# Reading a helical minibinder's interface with a SnoaL-like protein

A lone cysteine lies among the largely hydrophobic strands that form the binding site on this target, a SnoaL-like domain-containing protein. The binder has 72 residues and lays two helices across them.

Target sequence: MNKYQKLLHETYVLTGEGKLDAFKTYLSKNVSWTEAAVFPYAGTYIGPDEVVKNVHERLGTEWDDYSAKDEIYAFNNNTVIVYGKYSGTYKATGKSFIADFCHLYKFDENDKVKKFIQIVDSATVNEVLS

Starting binder: MSLEEIYRAYLRSLLDFLESARREFEEPGLKSGNEENRIIIEAVVRIVNKEKETLYEIYERKKREERRRRGQ

Predicted structure:
Amino acid sequence: MNKYQKLLHETYVLTGEGKLDAFKTYLSKNVSWTEAAVFPYAGTYIGPDEVVKNVHERLGTEWDDYSAKDEIYAFNNNTVIVYGKYSGTYKATGKSFIADFCHLYKFDENDKVKKFIQIVDSATVNEVLS
Amino acid sequence: MSLEEIYRAYLRSLLDFLESARREFEEPGLKSGNEENRIIIEAVVRIVNKEKETLYEIYERKKREERRRRGQ
């Protein structure tokens, strides 16, 4: 088993359970975390506190039953691409979705995430916002 | 954000993803299997095509709004 696959699976479990302080320990202090440009939380966030504040705290506040299921892992050395599915219910509308994502991760020499880039089916996600 | 800024942000993010994936997966090293790679490539293509259509719709809407404003 690739060691990064084990680490990343745990991060999906932690964010799904809302254990954000534990999740932050997997990130480099200067991680670069990019949410897709047309996604509701679009932007590049630097550092674990900014990532959690701008992404994961909002997921917990604005959505019911948010889930990111990590289905397929591809890797070479310290670069991992994860394909999976987001699901959740937007609180304001009560509408639910399931959408494909691909996440790219790069790890530093201390096995912390130093770079994250999201591609996601933003059209499906945006449909449930109104 | 202006339409140009939206397109630039999308292209930067997408190219960063694709260049990172290409560069790293062309290097020798411990790699995942061919089936996983195929599934991910297909998913990326599917997602990118949907994102492209979404951005095009945003661009066309903003273009129509600009013409309406200037025509008044």

Every structure and outcome here is a computed prediction, with no laboratory measurement behind it. Each mutant is compared with the parent sequence, the best design so far. Replaced residues belong to the binder, and the partners they touch belong to the target.

## Mutant 1

Problem: Binder Phe17 rests on target Ile81, Cys102, His103, Leu104, Ile117 and Ile119. Leu30 touches Phe75, Arg46 pairs with Asp100, and Glu51 hydrogen-bonds to Ser122. What follows from leucine in place of Phe17, phenylalanine in place of Leu30, methionine in place of Arg46 and tyrosine in place of Glu51?

Solution: Predicted affinity falls sharply, and no reliable pose emerges. Lost aromatic packing and lost polar bonds could both contribute.

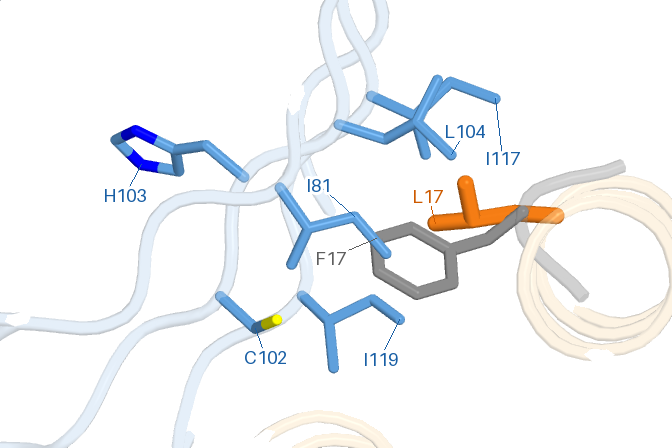
Leucine in place of Phe17 near target Cys102, Leu104 and Ile117, with the old side chain gray, the new orange and target residues blue. Each close-up shows one of several predicted models, with close polar atoms joined by dashes; the description keeps to bonds found in a majority of the models.

## Mutant 2

Problem: On helix 2, Ile40 sits against target Ile72, Ala74, Ile81 and Tyr83, while Arg46 pairs with Asp100. How do methionine in place of Ile40 and glutamate in place of Arg46 fare?

Solution: The modelled interface deteriorates. The binder's placement is uncertain, though repulsion from target Asp100 is a plausible factor.

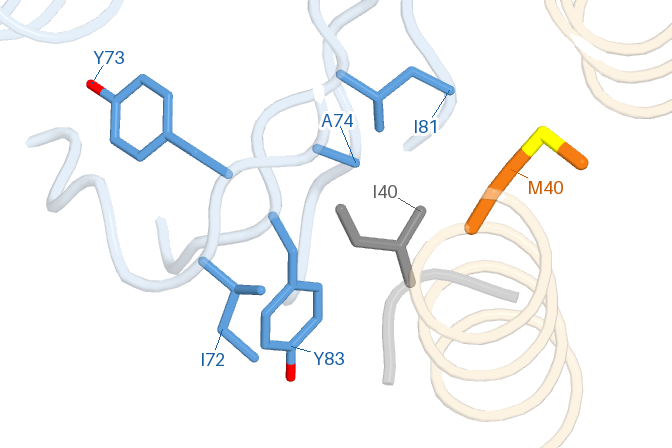
Methionine in place of Ile40, beside target Ile72, Ile81 and Tyr83.

## Mutant 3

Problem: Ser13 grazes target Thr34. Glu24, Glu27 and Lys31 contact Asn76, and Glu24 also pairs with Lys106. What comes of glutamine in place of each of Ser13, Glu24 and Glu27, with leucine in place of Lys31?

Solution: Predicted affinity rises, and this becomes the parent sequence. Gln13 reaches target Thr34, Ala36 and Ala37, hydrogen-bonding to the backbone of Glu35 and Ala37. Gln24 trades its salt bridge for contacts around Phe75, Gln27 touches Asn76, and binder Pro28, Leu30 and Leu31 lose their contacts. The longer reach at position 13 may outweigh these losses.

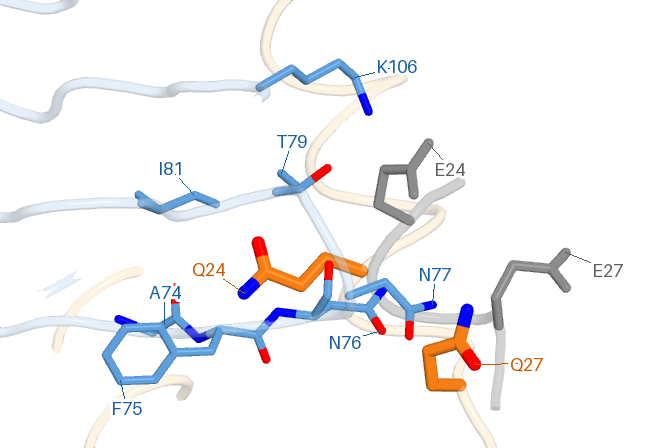
Glutamine in place of Glu24 and Glu27, near target Phe75, Asn76 and Lys106.

## Mutant 4

Problem: Ile6 brushes target Ala37 and Val38, and Ile40 lies against Ile72, Ala74 and Ile81. What do valine in place of Ile6 and phenylalanine in place of Ile40 do?

Solution: The pair is predicted to be very harmful and yields no dependable pose. An aromatic ring may be too bulky at position 40.

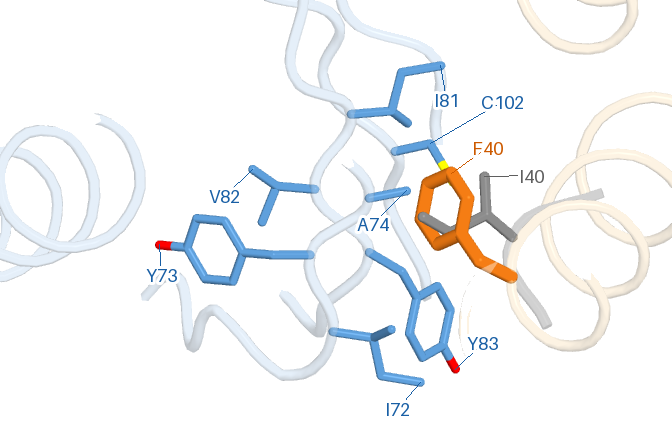
Phenylalanine in place of Ile40, near target Ile72, Ala74 and Ile81.

## Mutant 5

Problem: Phe25 touches target Ile81, Glu36 meets Ile72, Ile47 covers Phe101 and Ile119, and Leu55 meets Val38. What happens with isoleucine in place of Phe25, tyrosine in place of Glu36, tryptophan in place of Ile47 and arginine in place of Leu55?

Solution: The modelled interface deteriorates greatly, leaving the binder without a trustworthy position. With several packing residues altered, none can be singled out.

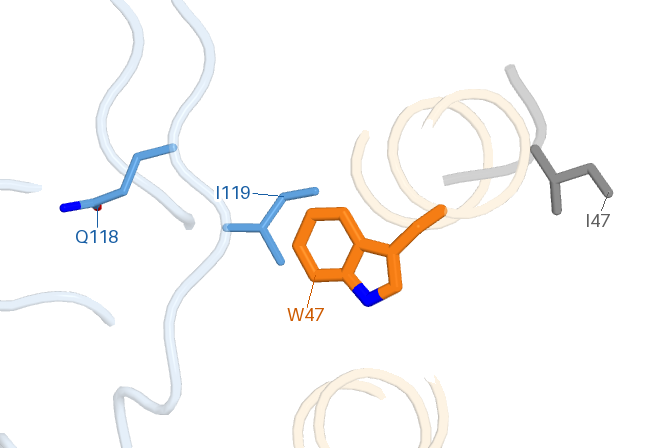
Tryptophan in place of Ile47 near target Gln118 and Ile119, with the old binder overlaid on the new pose.

## Mutant 6

Problem: Phe25 and Ile47 make those same contacts, and Thr54 touches target Ala123. What about isoleucine in place of Phe25, glutamine in place of Ile47 and glycine in place of Thr54?

Solution: Predicted affinity falls steeply, and the pose is unresolved. Glutamine may suit the hydrophobic surface poorly, and glycine can destabilize a helix.

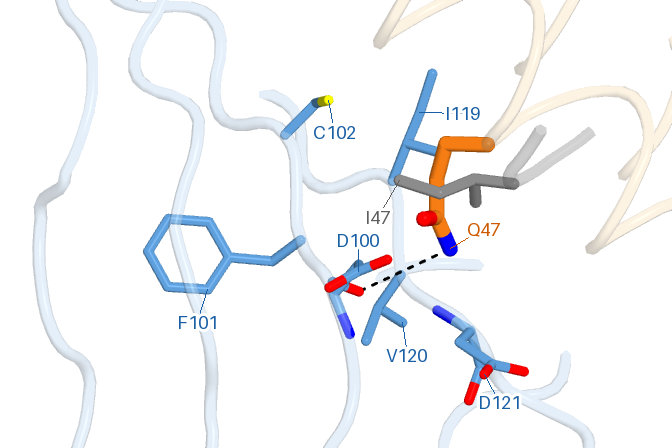
Glutamine in place of Ile47, beside target Phe101, Ile119 and Val120.

## Mutant 7

Problem: Tyr10 skims target Ala37, while Gln24 and Gln27 lean on Asn76. What results from valine in place of Tyr10 and glutamate in place of both glutamines?

Solution: The modelled interface improves greatly, and all three replacements carry forward. Val10 nestles against target Ala37. Glu24 regains its Lys106 salt bridge and hydrogen-bonds to Asn76, while binder Phe25 spreads onto Ala74, Phe75 and Asn76. Glu27 has no stable partner, and Gln13 loses some contacts. The restored charge pair probably helps, although it is not tested alone.

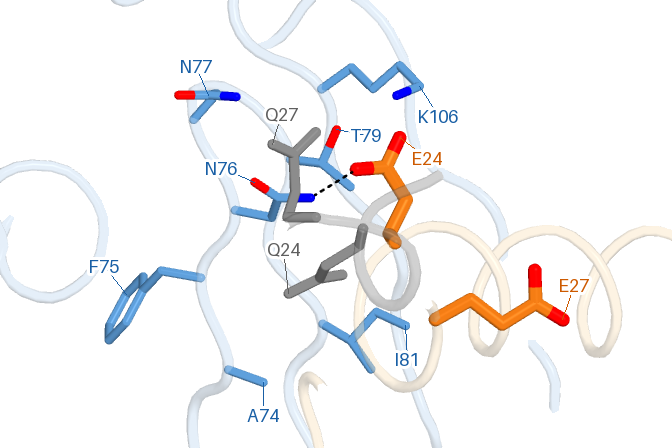
Glutamate in place of Gln24 and Gln27, near target Asn76, Thr79 and Lys106.

## Mutant 8

Problem: Val10 touches target Ala37, and Leu30, in the binder's loop, has no lasting contact. How do lysine in place of Val10 and glycine in place of Leu30 compare?

Solution: Together they are predicted to be helpful, giving a new parent sequence. Lys10 still touches target Ala37 and adds a hydrogen bond to its backbone, while binder Gln13 bonds to the Glu35 backbone. These bonds may secure helix 1, or glycine may relax the loop.

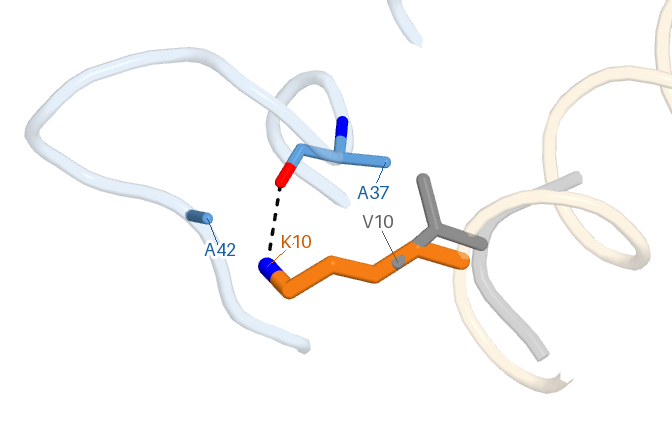
Lysine in place of Val10, near target Ala37 and Ala42.

## Mutant 9

Problem: Phe17 covers target Cys102, Leu104 and Ile117 through Ile119, and Arg46 pairs with Asp100. What follows from valine in place of Phe17 and aspartate in place of Arg46?

Solution: Predicted affinity falls. Val17 reaches only Ile117 and Ile119, Asp46 faces the like charge of Asp100, and binder Lys50 loses its salt bridge to Asp121. Thinner packing and repulsion probably share the cost.

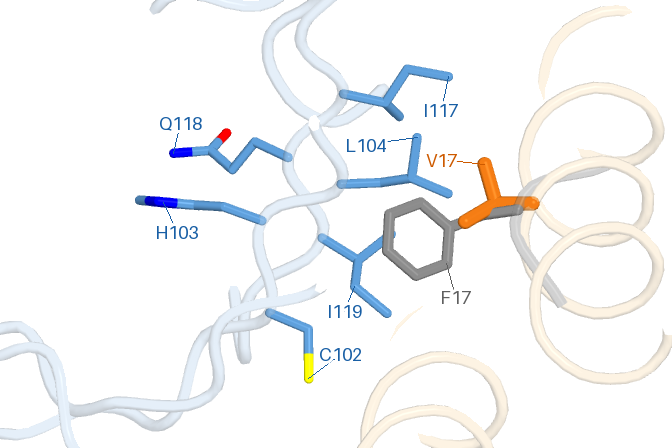
Valine in place of Phe17, near target Cys102, Ile117 and Ile119.

## Mutant 10

Problem: Phe17 covers the target's Cys102 patch, Glu24 engages Asn76, Thr79 and Lys106, and Ile58 grazes Val38. What do alanine in place of Phe17, aspartate in place of Glu24 and valine in place of Ile58 do?

Solution: The modelled interface deteriorates severely. Ala17 hardly reaches the strands, Asp24 keeps only a backbone hydrogen bond to Asn76, and Val58 remains peripheral. The side chains at 17 and 24 seem too short.

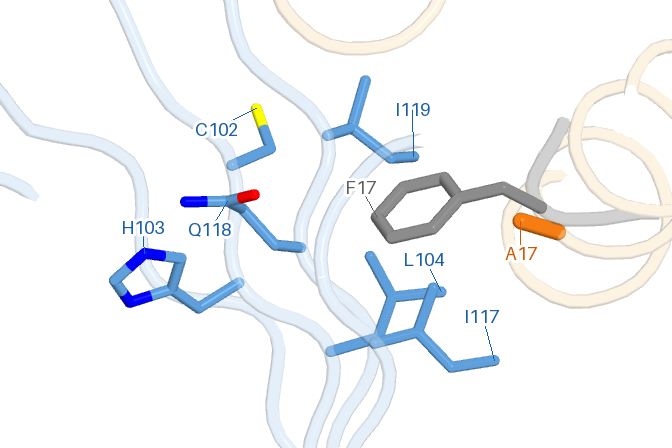
Alanine in place of Phe17, near target Leu104, Ile117 and Ile119.

## Mutant 11

Problem: Phe25 spans target Ala74 to Asn76 and Thr79 to Ile81, Arg46 pairs with Asp100, and Leu55 meets Val38. What comes of threonine in place of Phe25, methionine in place of Arg46 and phenylalanine in place of Leu55?

Solution: The set is predicted to be strongly harmful, with no credible docking. Losing the broad ring at 25, the salt bridge or both could explain it.

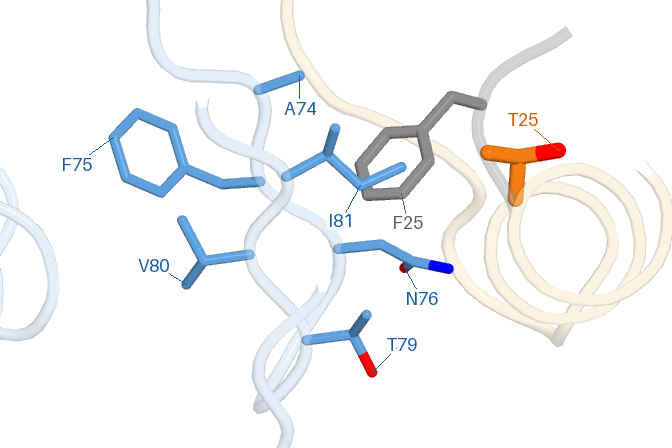
Threonine in place of Phe25, near target Phe75, Asn76 and Ile81.

## Mutant 12

Problem: Gln13 bonds to the target's Glu35 backbone, Asn34 has no regular partner, and Glu51 contacts Val38, Val120 and Ser122. How do glutamate in place of Gln13 and aspartate in place of both Asn34 and Glu51 fare?

Solution: Predicted affinity falls a long way, and the complex cannot be modelled reliably. One possible cause is that glutamate cannot donate the hydrogen bond glutamine supplies.

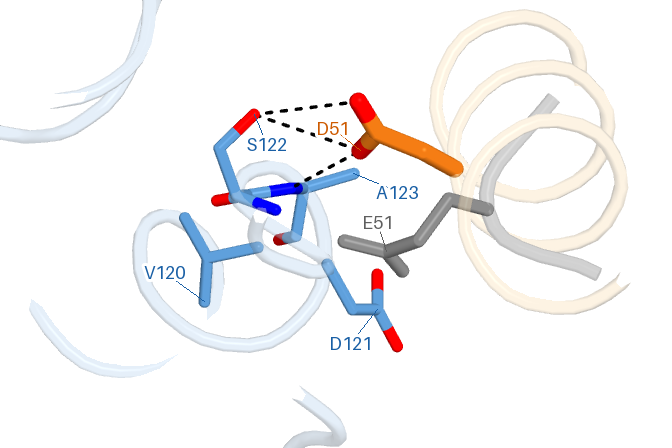
Aspartate in place of Glu51 near target Val120 and Ser122, with the old binder overlaid on the new pose.

## Mutant 13

Problem: Lys10 hydrogen-bonds to target Ala37, and Glu51 to both the backbone and side chain of Ser122. What happens with tyrosine in place of Lys10 and aspartate in place of Glu51?

Solution: The modelled interface deteriorates sharply. Tyr10 merely brushes Ala37. Asp51 keeps the bond to the Ser122 backbone but loses the side-chain bond, along with Val38 and Val120. Long, flexible side chains may matter at both positions.

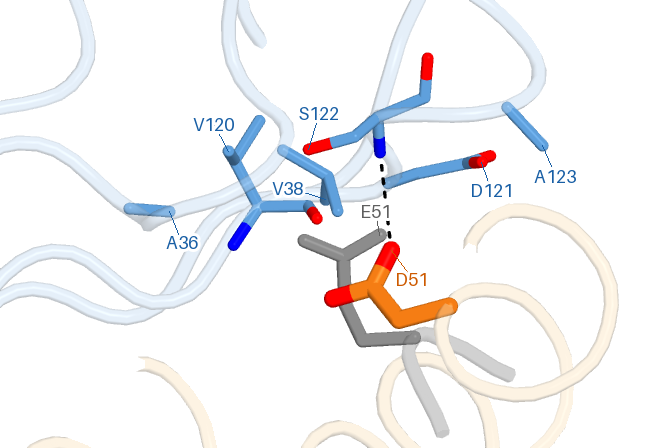
Aspartate in place of Glu51, near target Val38, Val120 and Ser122.

## Mutant 14

Problem: Lys10 holds the target's Ala37 backbone, and Phe25 lies across Phe75 and Ile81. What about methionine in place of Lys10 and serine in place of Phe25?

Solution: Predicted affinity falls heavily, and no convincing pose remains. Methionine lacks lysine's donor group, and serine probably cannot cover the ring's footprint.

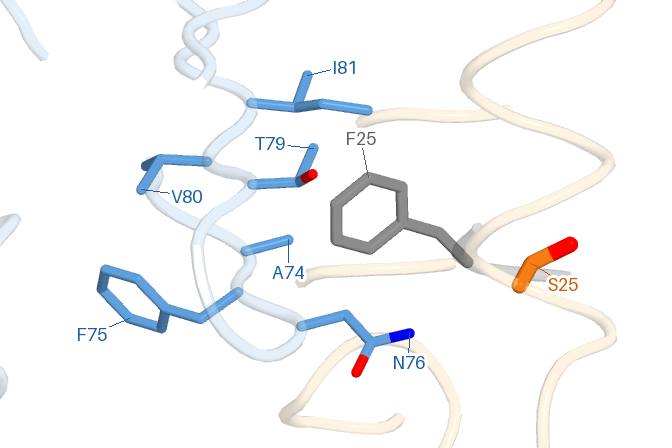
Serine in place of Phe25, near target Ala74, Phe75 and Ile81.

## Mutant 15

Problem: Lys10 and Gln13 hydrogen-bond to the target loop around Ala37, and Glu36 touches Ile72. What results from phenylalanine in place of Lys10, tyrosine in place of Gln13 and valine in place of Glu36?

Solution: These replacements are predicted to be highly harmful. The pose is uncertain, so a poor fit of rings against that loop is only conjecture.

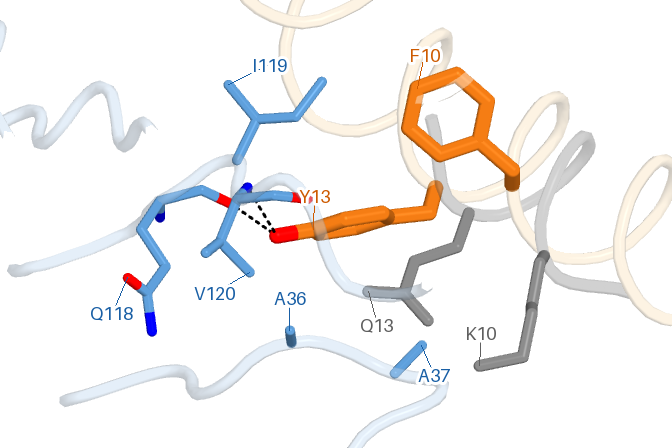
Tyrosine in place of Gln13 and phenylalanine in place of Lys10 near target Ala37 and Ile119, with the old binder overlaid on the new pose.

## Mutant 16

Problem: Lys10 bonds to target Ala37, Asn37 skims Ala74 and Phe75, and Glu51 bonds to Ser122. What do phenylalanine in place of Lys10, tryptophan in place of Asn37 and methionine in place of Glu51 do?

Solution: The modelled interface deteriorates greatly. The binder shifts, with Phe10 on target Ile119, Trp37 grazing Ile81 and Met51 on Ala123. The lost hydrogen bonds may be needed to keep the helices in register.

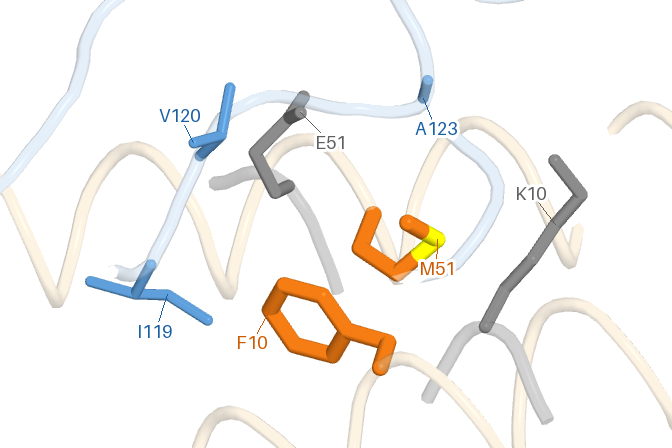
Methionine in place of Glu51 and phenylalanine in place of Lys10 near target Ile119 and Ala123, with the old binder overlaid on the new pose.

## What this target wants

Mutant 8 is the best overall, with predicted affinity far above the start. It differs from the start by Lys10, Gln13, Gly30 and Leu31.

Final binder: MSLEEIYRAKLRQLLDFLESARREFEEPGGLSGNEENRIIIEAVVRIVNKEKETLYEIYERKKREERRRRGQ

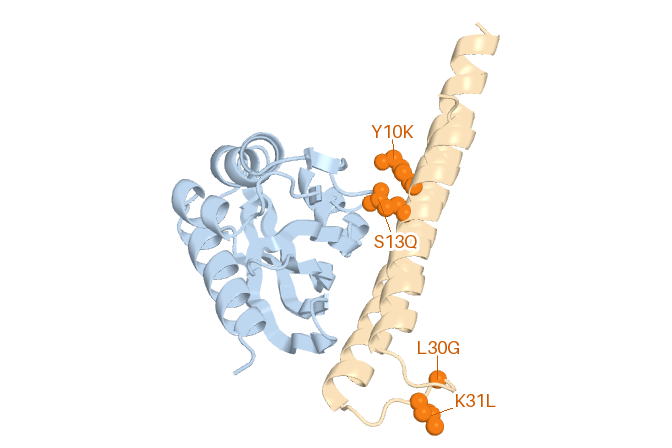
The final complex, with the target pale blue, the binder pale orange and side chains that differ from the start as orange spheres.

The predictions favor a hydrophobic center: binder Phe17 over target Cys102, Phe25 against Phe75 and Ile81, and medium-sized aliphatic side chains at 40 and 47. Around it they favor long polar side chains. Binder Lys10 and Gln13 donate hydrogen bonds to the target's loop backbone, Glu51 reaches Ser122, and Glu24, Arg46 and Lys50 pair with target Lys106, Asp100 and Asp121, respectively.

They disfavor shrinking either phenylalanine, shortening Glu24 or Glu51, placing an acid at 46, and putting rings at 10, 13, 40 or 47. Because every mutant combines replacements, each of these preferences remains an inference.